The target is a bacterial DUF2087 domain-containing protein.

Target sequence: MSKDVIRLTIPDVSDFAKHLRRAFAQAPGHVEMLNHVARAAGYRNFQHLRQQNPPSPEIDHKRIARAARYFDAQARWQSWPTKRGVRELCLWVIWARLPSRTYFSEREISAVIDEHCVFRDAAQIRRSLIEMGLLRRNRDGSDYQRVETAMDPHGAALMSLLAERQKAQENP

Starting nanobody (VHH), numbered sequentially along the chain: QVQLQESGGGLVQAGGSLRLSCAVSGITSKRNGFYWYRQAPGKQRELVAIILQDESNFYADSAKGRFTISRDNTKNTVYLQMDNLKPEDTAVYYCNASKGFKSYWGQGTQVTVSS

Predicted complex (target, then binder):
């Protein structure tokens, strides 16, 4: 006889604890139940679990969905959005696709950017990435490098959406 | 899963030629752009050539006129023909492509050009 290992993902520990309390005739209070859940998961208490798992930033799903419309099925950027909040998300996607620790001439980085765009305006894209602090050029403009930094959470969410969309297209 | 495998490197005298190959699996060469990069010891990686999905090409200044990037979609393979090689071309050459937002690199092939 073998035992099946079943994986369970709990999207909301607080909601899970609330539902679990309903299984008992005399359940502990909500905070106490949270501590029981945290200890069962291997943490000292709920405060420890929360410290080790900080909450994600609030995600503006409407802005992400709007930005995603600017990418085709192959995740190439199709056109320049007029709304800056949307445009900046698209620029983060381009930034993520630039190789790190690589020196580029202006022509070279423009060619890499063009690979990921349907439209051809690498000059505006380079300029915008520099203004956002995501691309650096030397003082005479002869060398460009990607700035290594933490990706904006909304940009990361957009990339995840585009990746899932592209995967779905490959496996209908 | 995407895999890129370079081959064709070796030792060659200055003025000679080599043809590098990049065998591709997990993505089709027809639907993707491909890059050749190189890295000499102690230096940062630099672009050599790009072949785009629409067959258009880009060459770094160091490669123009001497190197030719191409693909054979029936073999799912990308090539770099390198002619008139110079000692400055000595490096490990890497094939690179993206699928989704993951970047895939081969393990590289050594090219050594003796004077």
């Amino acid at each position: 006889m073998s035992k099946d290992v079943i994986r369970l993902t709990i999207p909301d520990v607080s909601d899970f604890a609330k539902h679990l309390r309903r299984a008992f005739a005399q359940a502990p209070g909500h905070v106490e139940m949270l501590n029981h859940v945290a200890r069962a998961a291997g943490y000292r208490n709920f405060q420890h679990l929360r410290q080790q798992n900080p909450p994600s930033p609030e995600i503006d799903h409407k802005r992400i969905a709007r930005a995603a419309r600017y990418f085709d099925a192959q995740a190439r950027w199709q056109s320049w959005p007029t709304k800056r909040g949307v445009r900046e998300l698209c620029l983060w996607v381009i930034w993520a696709r630039l190789p790190s620790r690589t020196y580029f001439s202006e022509r070279e980085i423009s060619a890499v950017i063009d690979e990921h765009c349907v439209f051809r305006d690498a000059a505006q894209i380079r300029r915008s990435l520099i203004e956002m602090g995501l691309l650096r050029r030397n003082r005479d403009g002869s060398d460009y490098q990607r700035v290594e930094t933490a990706m904006d959470p909304h940009g990361a969410a957009l990339m995840s959406l585009l990746a899932e969309r592209q995967k779905a297209q490959e496996n209908p | 899963q995407v895999q890129l495998q370079e081959s064709g490197g070796g030792l060659v005298q200055a003025g000679g030629s080599l043809r590098l190959s990049c065998a591709v699996s997990g993505i089709t060469s027809k639907r993707n752009g491909f890059y050749w990069y190189r890295q000499a010891p102690g230096k940062q990686r630099e672009l050599v050539a790009i072949i785009l999905q629409d067959e258009s090409n880009f060459y770094a200044d160091s490669a123009k006129g001497r190197f030719t990037i191409s693909r054979d979609n029936t073999k799912n393979t990308v090539y770099l023909q390198m002619d008139n090689l110079k000692p400055e071309d000595t490096a490990v050459y890497y094939c690179n492509a993206s699928k989704g937002f993951k970047s895939y690199w081969g393990q590289g092939t050594q090219v050594t050009v003796s004077s």

Every complex described here is a computed model, and every binding outcome is a prediction drawn from such models, not a measurement.

## Variant 1: Phe58Gln

Phe58, in the binder's CDR2, rests against Arg107, Glu108 and Ala111 on a target helix. What happens when Phe58Gln replaces its ring with a flexible, polar side chain?

Prediction: The variant binds far worse in the model, and the starting design remains the running best. No reliable bound arrangement emerges, so there are no new contacts to inspect. The starting interface may depend heavily on the packing at this helix, although one substitution cannot show that it takes a ring to supply it.

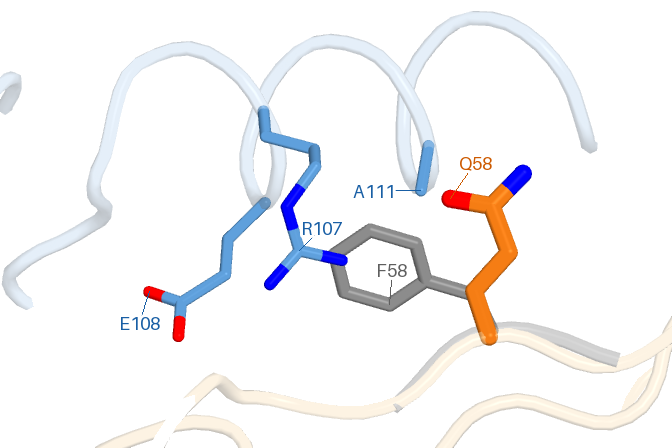
Phe58Gln, with the old side chain in gray, the new one in orange, and target residues Arg107, Glu108 and Ala111 in blue. Throughout, dashed lines are the polar contacts of just the one model drawn; only those that persist from model to model count as bonds in the text.

## Variant 2: Ser103Phe

The binder's Ser103, in CDR3, makes no lasting contact with the target. What does Ser103Phe do by placing a large hydrophobic ring there?

Prediction: The substitution is expected to be advantageous and joins the running best. Phe103 lies against target Ala96, Arg97, Leu98 and Pro99, where a helix gives way to a loop. Binder Trp105 also gains contact with Pro99, while binder Gln44 loses its hydrogen bond to target Tyr103. The ring probably helps by covering nonpolar surface that serine is too small to reach.

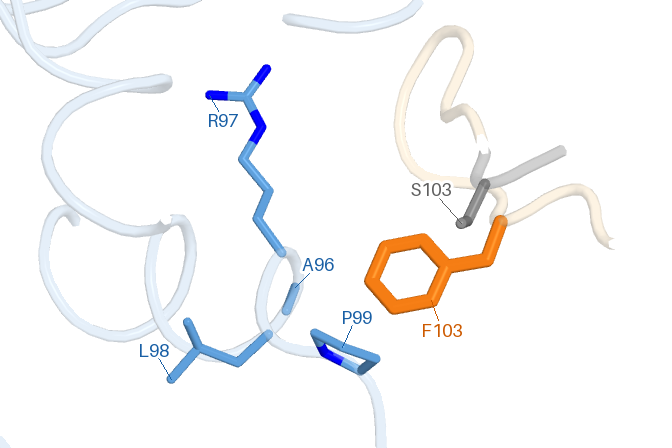
Ser103Phe beside target Ala96, Arg97, Leu98 and Pro99.

## Variant 3: Phe101Gln

Nearby in CDR3, Phe101 sits among target Ala75, Val93, Arg97, Met159 and Leu162. How does this site respond to the amide of Phe101Gln?

Prediction: Modelled binding is far worse, with no trustworthy placement of the nanobody, so Phe101 stays. Its neighbors form a largely hydrophobic pocket. Glutamine would likely fill it poorly, and burying an amide is costly without hydrogen-bond partners to replace water.

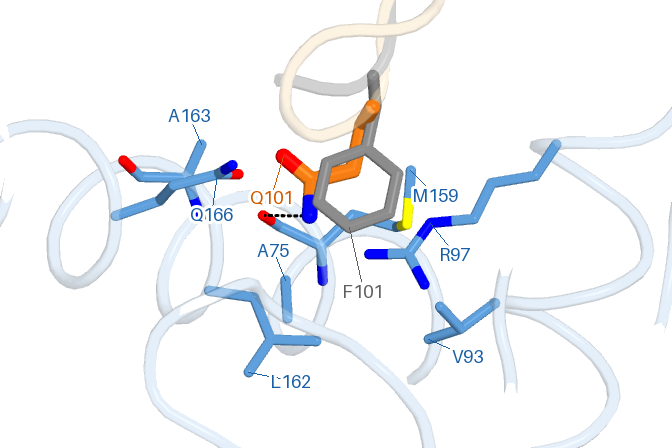
Phe101Gln among target Ala75, Val93, Arg97, Met159, Leu162, Ala163 and Gln166.

## Variant 4: Tyr59Trp

Tyr59 of CDR2 hydrogen-bonds to target Arg107 through its own backbone. Does the size of its side chain matter when Tyr59Trp enlarges it?

Prediction: This variant is computed to bind worse than the running best and is set aside. Trp59 only grazes Arg107, and the hydrogen bond is gone. Binder Lys64 is no longer close to Arg107, and binder Trp105 loses contact with target Pro99. The bulkier ring may shift the backbone or the seating of the nanobody, which is how a side chain can disturb a bond it does not itself make.

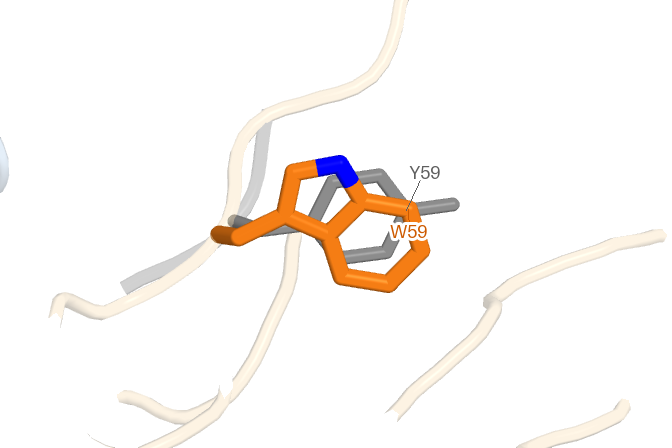
Tyr59Trp, with no target residue near enough to be drawn.

## Variant 5: Ser98Asn

The binder's Ser98, in CDR3, only brushes target His116. What follows from Ser98Asn, which supplies a somewhat larger polar group?

Prediction: Better binding is predicted, and Asn98 is carried forward with Phe103. The new side chain makes only glancing contact with target Ala96 and Arg97, so the contacts do not explain the gain.

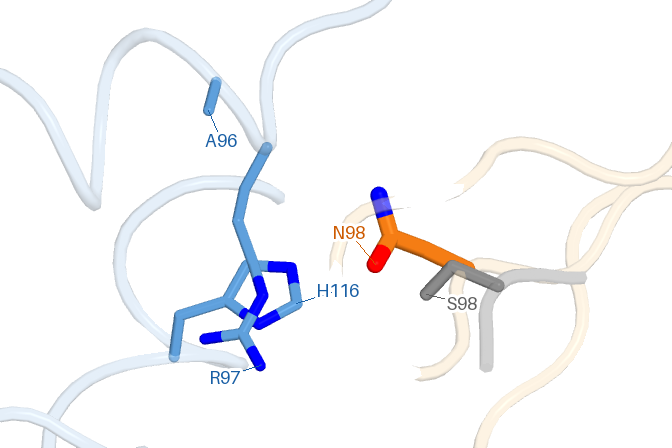
Ser98Asn with target Ala96, Arg97 and His116.

## Variant 6: Gln53Arg

Gln53, in CDR2, has no consistent partner on the target. What comes of adding length and a positive charge with Gln53Arg?

Prediction: The substitution is tolerated, with predicted binding about the same, and the running best keeps Gln53. Arg53 forms a salt bridge with target Glu115, but it also presses against the positively charged target Arg76. Binder Tyr35 meanwhile loses its packing against Glu115. These gains and costs plausibly cancel.

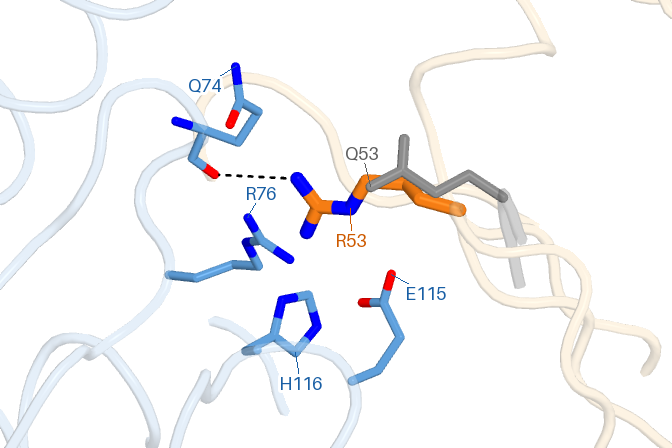
Gln53Arg near target Gln74, Arg76, Glu115 and His116.

## Variant 7: Phe58Tyr

Binder Phe58 still lies against target Arg107, Glu108 and Ala111. Phe58Tyr keeps the ring and adds a hydroxyl. What difference does that make?

Prediction: The model finds it severely damaging, and the running best is unchanged. Tyr58 hydrogen-bonds to target Ser105 and still meets Arg107 and Glu108, but it no longer rests on Ala111. Its binder neighbors lose contacts too: Tyr59 its backbone hydrogen bond to Arg107, and Ala60 its packing against Glu108.

Elsewhere, binder Gly33 gains a backbone hydrogen bond to target Glu115, and binder Asn98 settles against target Arg97 and His116. Accommodating the hydroxyl may displace this stretch of CDR2, at a cost that the new contacts do not repay.

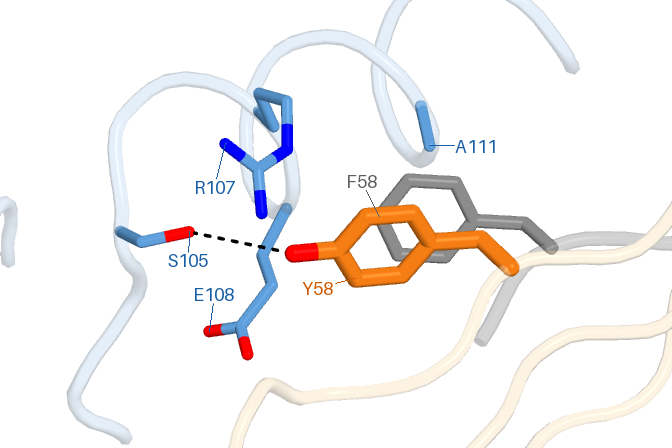
Phe58Tyr alongside target Ser105, Arg107, Glu108 and Ala111.

## Variant 8: Gly100Ser, Phe101Trp and Phe103Tyr

In CDR3, Gly100 skims target Ala163 and Gln166. Phe101 occupies the pocket of target Ala75, Val93, Arg97, Met159, Leu162 and Ala163, and Phe103 covers target Ala96 through Pro99. How does the binder fare when Gly100Ser, Phe101Trp and Phe103Tyr enlarge all three?

Prediction: It is expected to bind far worse, and none of the substitutions is kept. The model yields no dependable complex. Tryptophan might crowd the pocket, tyrosine might bury its hydroxyl, or serine might restrict a turn that glycine allows, but their effects cannot be separated here.

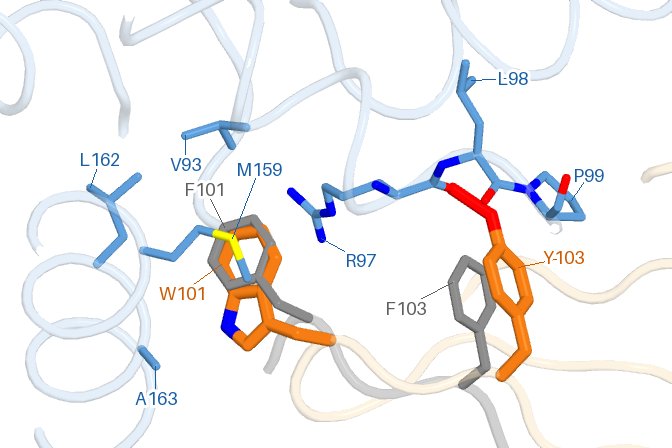
Phe101Trp and Phe103Tyr with target Val93, Arg97, Leu98, Pro99, Met159, Leu162 and Ala163.

## Variant 9: Gly33Ile, Phe58His and Phe103His

Gly33, in CDR1, makes only faint contact with target Glu115. Binder Phe58 meets target Arg107, Glu108 and Ala111, while binder Phe103 meets target Ala96 through Pro99. What is the effect of a branched side chain from Gly33Ile together with smaller, more polar rings from Phe58His and Phe103His?

Prediction: The combination is predicted to be very damaging and is dropped. The nanobody's position on the target becomes uncertain. Histidine may weaken two packing sites at once, though no single substitution can be blamed.

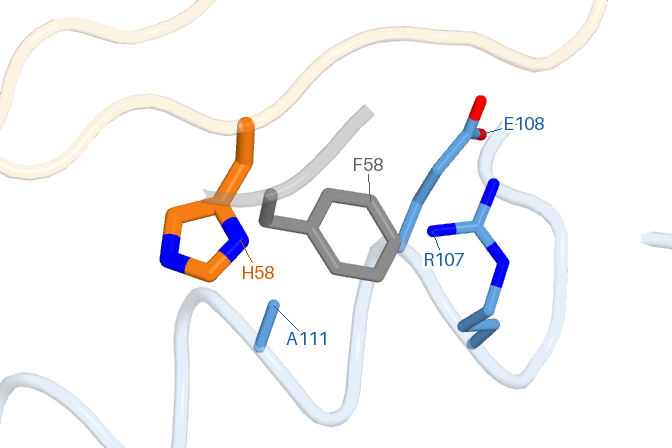
Phe58His next to target Arg107, Glu108 and Ala111.

## Variant 10: Gly33Ile, Gln53Arg and Phe58Leu

In the running best, Gly33 hardly reaches target Glu115, Gln53 has no stable partner, and Phe58 leans on target Arg107, Glu108 and Ala111. What happens when Gly33Ile and Gln53Arg are combined with the nonaromatic, hydrophobic side chain of Phe58Leu?

Prediction: This set is computed to be advantageous, and all three substitutions enter the running best. Leu58 keeps the same helix partners, and Ile33 now rests against Glu115. Arg53 packs against Glu115 too, forming a salt bridge and hydrogen bonds that involve the backbone of each residue, although it comes near the like charge of target Arg97.

Binder Tyr35 gives up its hydrogen bond and packing with Glu115 and meets target Pro99. Binder Tyr37 leaves Pro99 and hydrogen-bonds to target Thr102, and binder Ile50 gains contact with Glu108. A closer fit around Glu115 and along its helix is a plausible reason for the gain, but this variant credits only the combination.

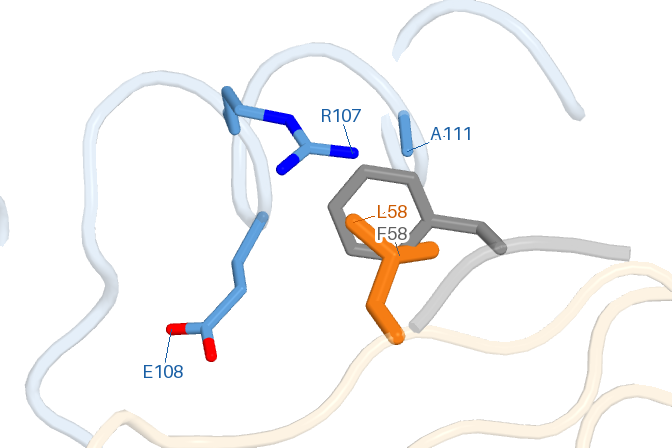
Phe58Leu next to target Arg107, Glu108 and Ala111.

## Variant 11: Leu58Phe

Binder Leu58 now contacts target Arg107, Glu108 and Ala111. With Ile33 and Arg53 in place, what does restoring the ring through Leu58Phe do?

Prediction: Binding is modelled as worse, so Leu58 stays. Phe58 reaches Glu108 and Ala111 but no longer packs against Arg107, and binder Arg53 loses its backbone hydrogen bond to target Glu115. This reversal isolates position 58 and indicates that leucine contributes in this setting, perhaps because a smaller side chain lets CDR2 reach Arg107 and Glu115 together.

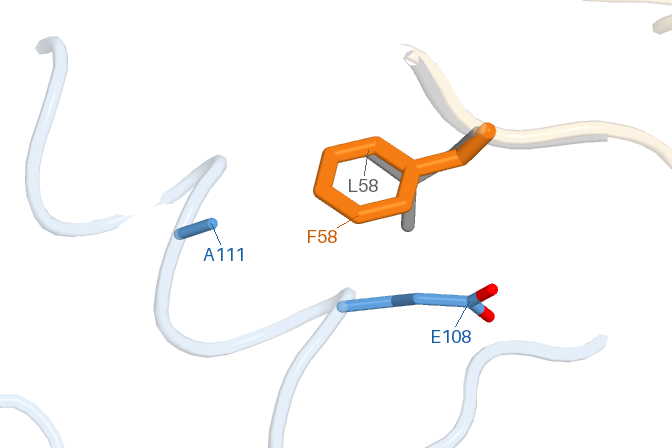
Leu58Phe, with the old binder laid onto the new pose, beside target Glu108 and Ala111.

## Variant 12: Ile33Leu

Ile33 of CDR1 lies against target Glu115. Ile33Leu keeps the size of the side chain and moves its branch point. Does the site distinguish between them?

Prediction: The swap is tolerated, with essentially no change in expected binding, and the running best retains Ile33. Leu33 makes the same contact with Glu115, which suggests that the exact branching matters little.

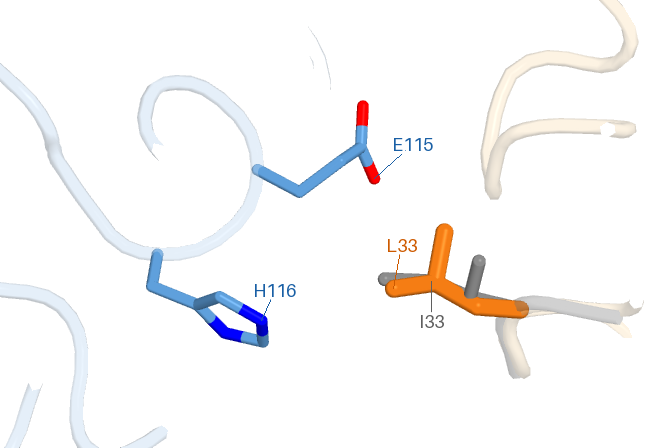
Ile33Leu with target Glu115 and His116.

## Variant 13: Phe103Leu

Binder Phe103 now covers target Arg97, Leu98 and Pro99. How does exchanging a ring for leucine play out here, as Phe103Leu?

Prediction: A large loss of binding is predicted, and Phe103 is retained. Leu103 contacts Arg97 and Pro99 but misses Leu98. Binder Arg53 loses its packing and backbone hydrogen bond with target Glu115. Binder Gln44 regains its hydrogen bond to target Tyr103, and binder Asp54 is no longer near the like charge of Glu115, yet neither compensates. The broad, flat ring probably spans this patch in a way leucine cannot, and may steady the rest of the interface.

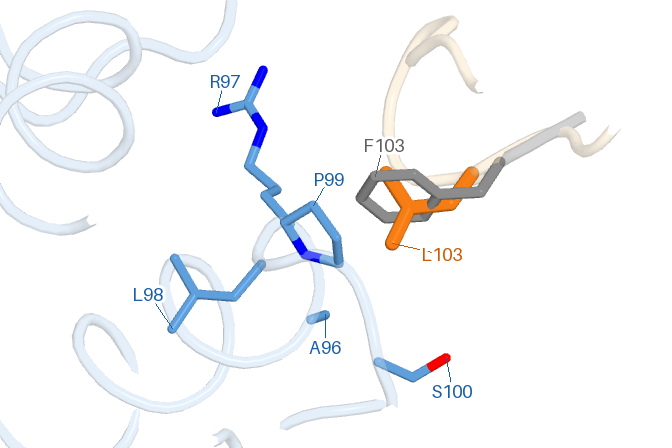
Phe103Leu beside target Ala96, Arg97, Leu98, Pro99 and Ser100.

## Variant 14: Leu58Gln

Back in CDR2, Leu58 sits against target Arg107, Glu108 and Ala111. What does glutamine do at this position in the present running best, as Leu58Gln?

Prediction: It is tolerated, leaving computed binding about level, and Leu58 remains in the running best. Gln58 keeps the same packing partners, and binder Leu52 gains contact with Ala111.

The same residue is predicted to be very damaging in the starting design. The substitutions adopted since may hold the nanobody well enough for glutamine to settle against this partly charged surface. A verdict on one residue can depend on the rest of the binder.

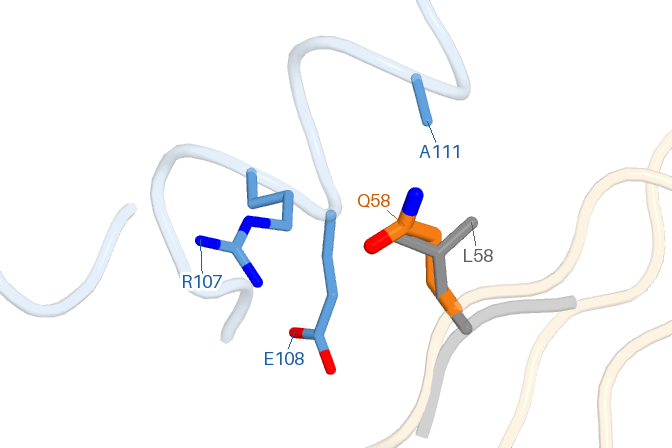
Leu58Gln alongside target Arg107, Glu108 and Ala111.

## Variant 15: Phe101Ile

Binder Phe101 fills the pocket lined by target Ala75, Val93, Arg97, Met159, Leu162 and Ala163. What happens when Phe101Ile offers a shorter, branched side chain that is still hydrophobic?

Prediction: The variant is expected to bind worse, and Phe101 is kept. Ile101 preserves most of the pocket contacts but loses Val93. The backbones of binder Ile101 and Lys99 gain hydrogen bonds to target Gln166, and that of Gly100 gains one to Arg97.

Farther away, binder Tyr37 loses its hydrogen bond to target Thr102, Ile50 its contact with target Glu108, and Arg53 its backbone hydrogen bond to target Glu115. Isoleucine likely underfills the pocket, and the loop's adjustment may unsettle other contacts.

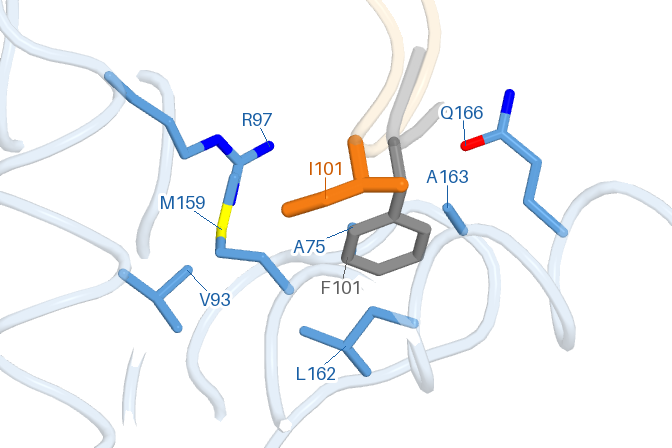
Phe101Ile, with the old binder laid onto the new pose, among target Ala75, Val93, Arg97, Met159, Leu162, Ala163 and Gln166.

## What does this target want from a binder?

The best design overall is variant 10, which carries Gly33Ile, Gln53Arg, Phe58Leu, Ser98Asn and Ser103Phe. It is predicted to bind far better than the starting nanobody, and its interface is modelled with confidence.

Final sequence: QVQLQESGGGLVQAGGSLRLSCAVSGITSKRNIFYWYRQAPGKQRELVAIILRDESNLYADSAKGRFTISRDNTKNTVYLQMDNLKPEDTAVYYCNANKGFKFYWGQGTQVTVSS

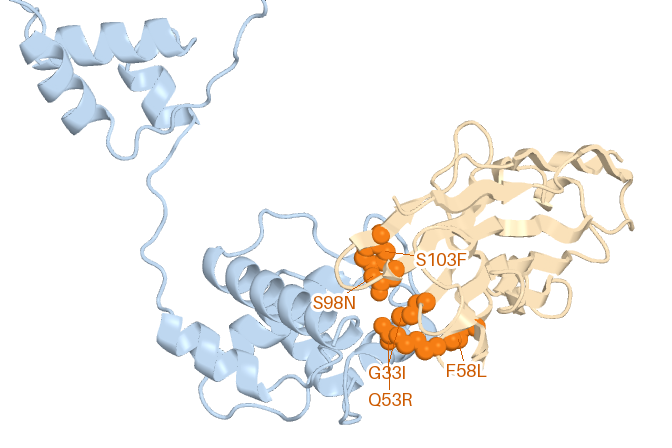
The whole final complex, with the target in pale blue, the binder in pale orange, and the side chains that differ from the start as orange spheres.

The predictions most clearly favor two phenylalanines in CDR3. Phe101 fills the hydrophobic pocket around target Val93, Met159 and Leu162, and Phe103 covers target Arg97, Leu98 and Pro99. Asparagine is also favored over serine at binder position 98, for no evident structural reason.

Along the target helix bearing Arg107, Glu108 and Ala111, the predictions favor a side chain at binder position 58 that packs against all three. In the final setting, leucine and glutamine both do so, while phenylalanine fares worse. Around target Glu115, the favored design pairs Arg53 with an aliphatic residue at position 33, where isoleucine and leucine serve about equally. Neither of those two positions is shown to improve predicted binding alone.

The predictions argue against glutamine or isoleucine at binder position 101, leucine at 103, tyrosine at 58 and tryptophan at 59. Other rings at 101 and 103 are disfavored too, though they appear only in combinations. Above all, the predictions favor preserving the packing at positions 58, 101 and 103, since new hydrogen bonds do not make up for its loss in any of these variants.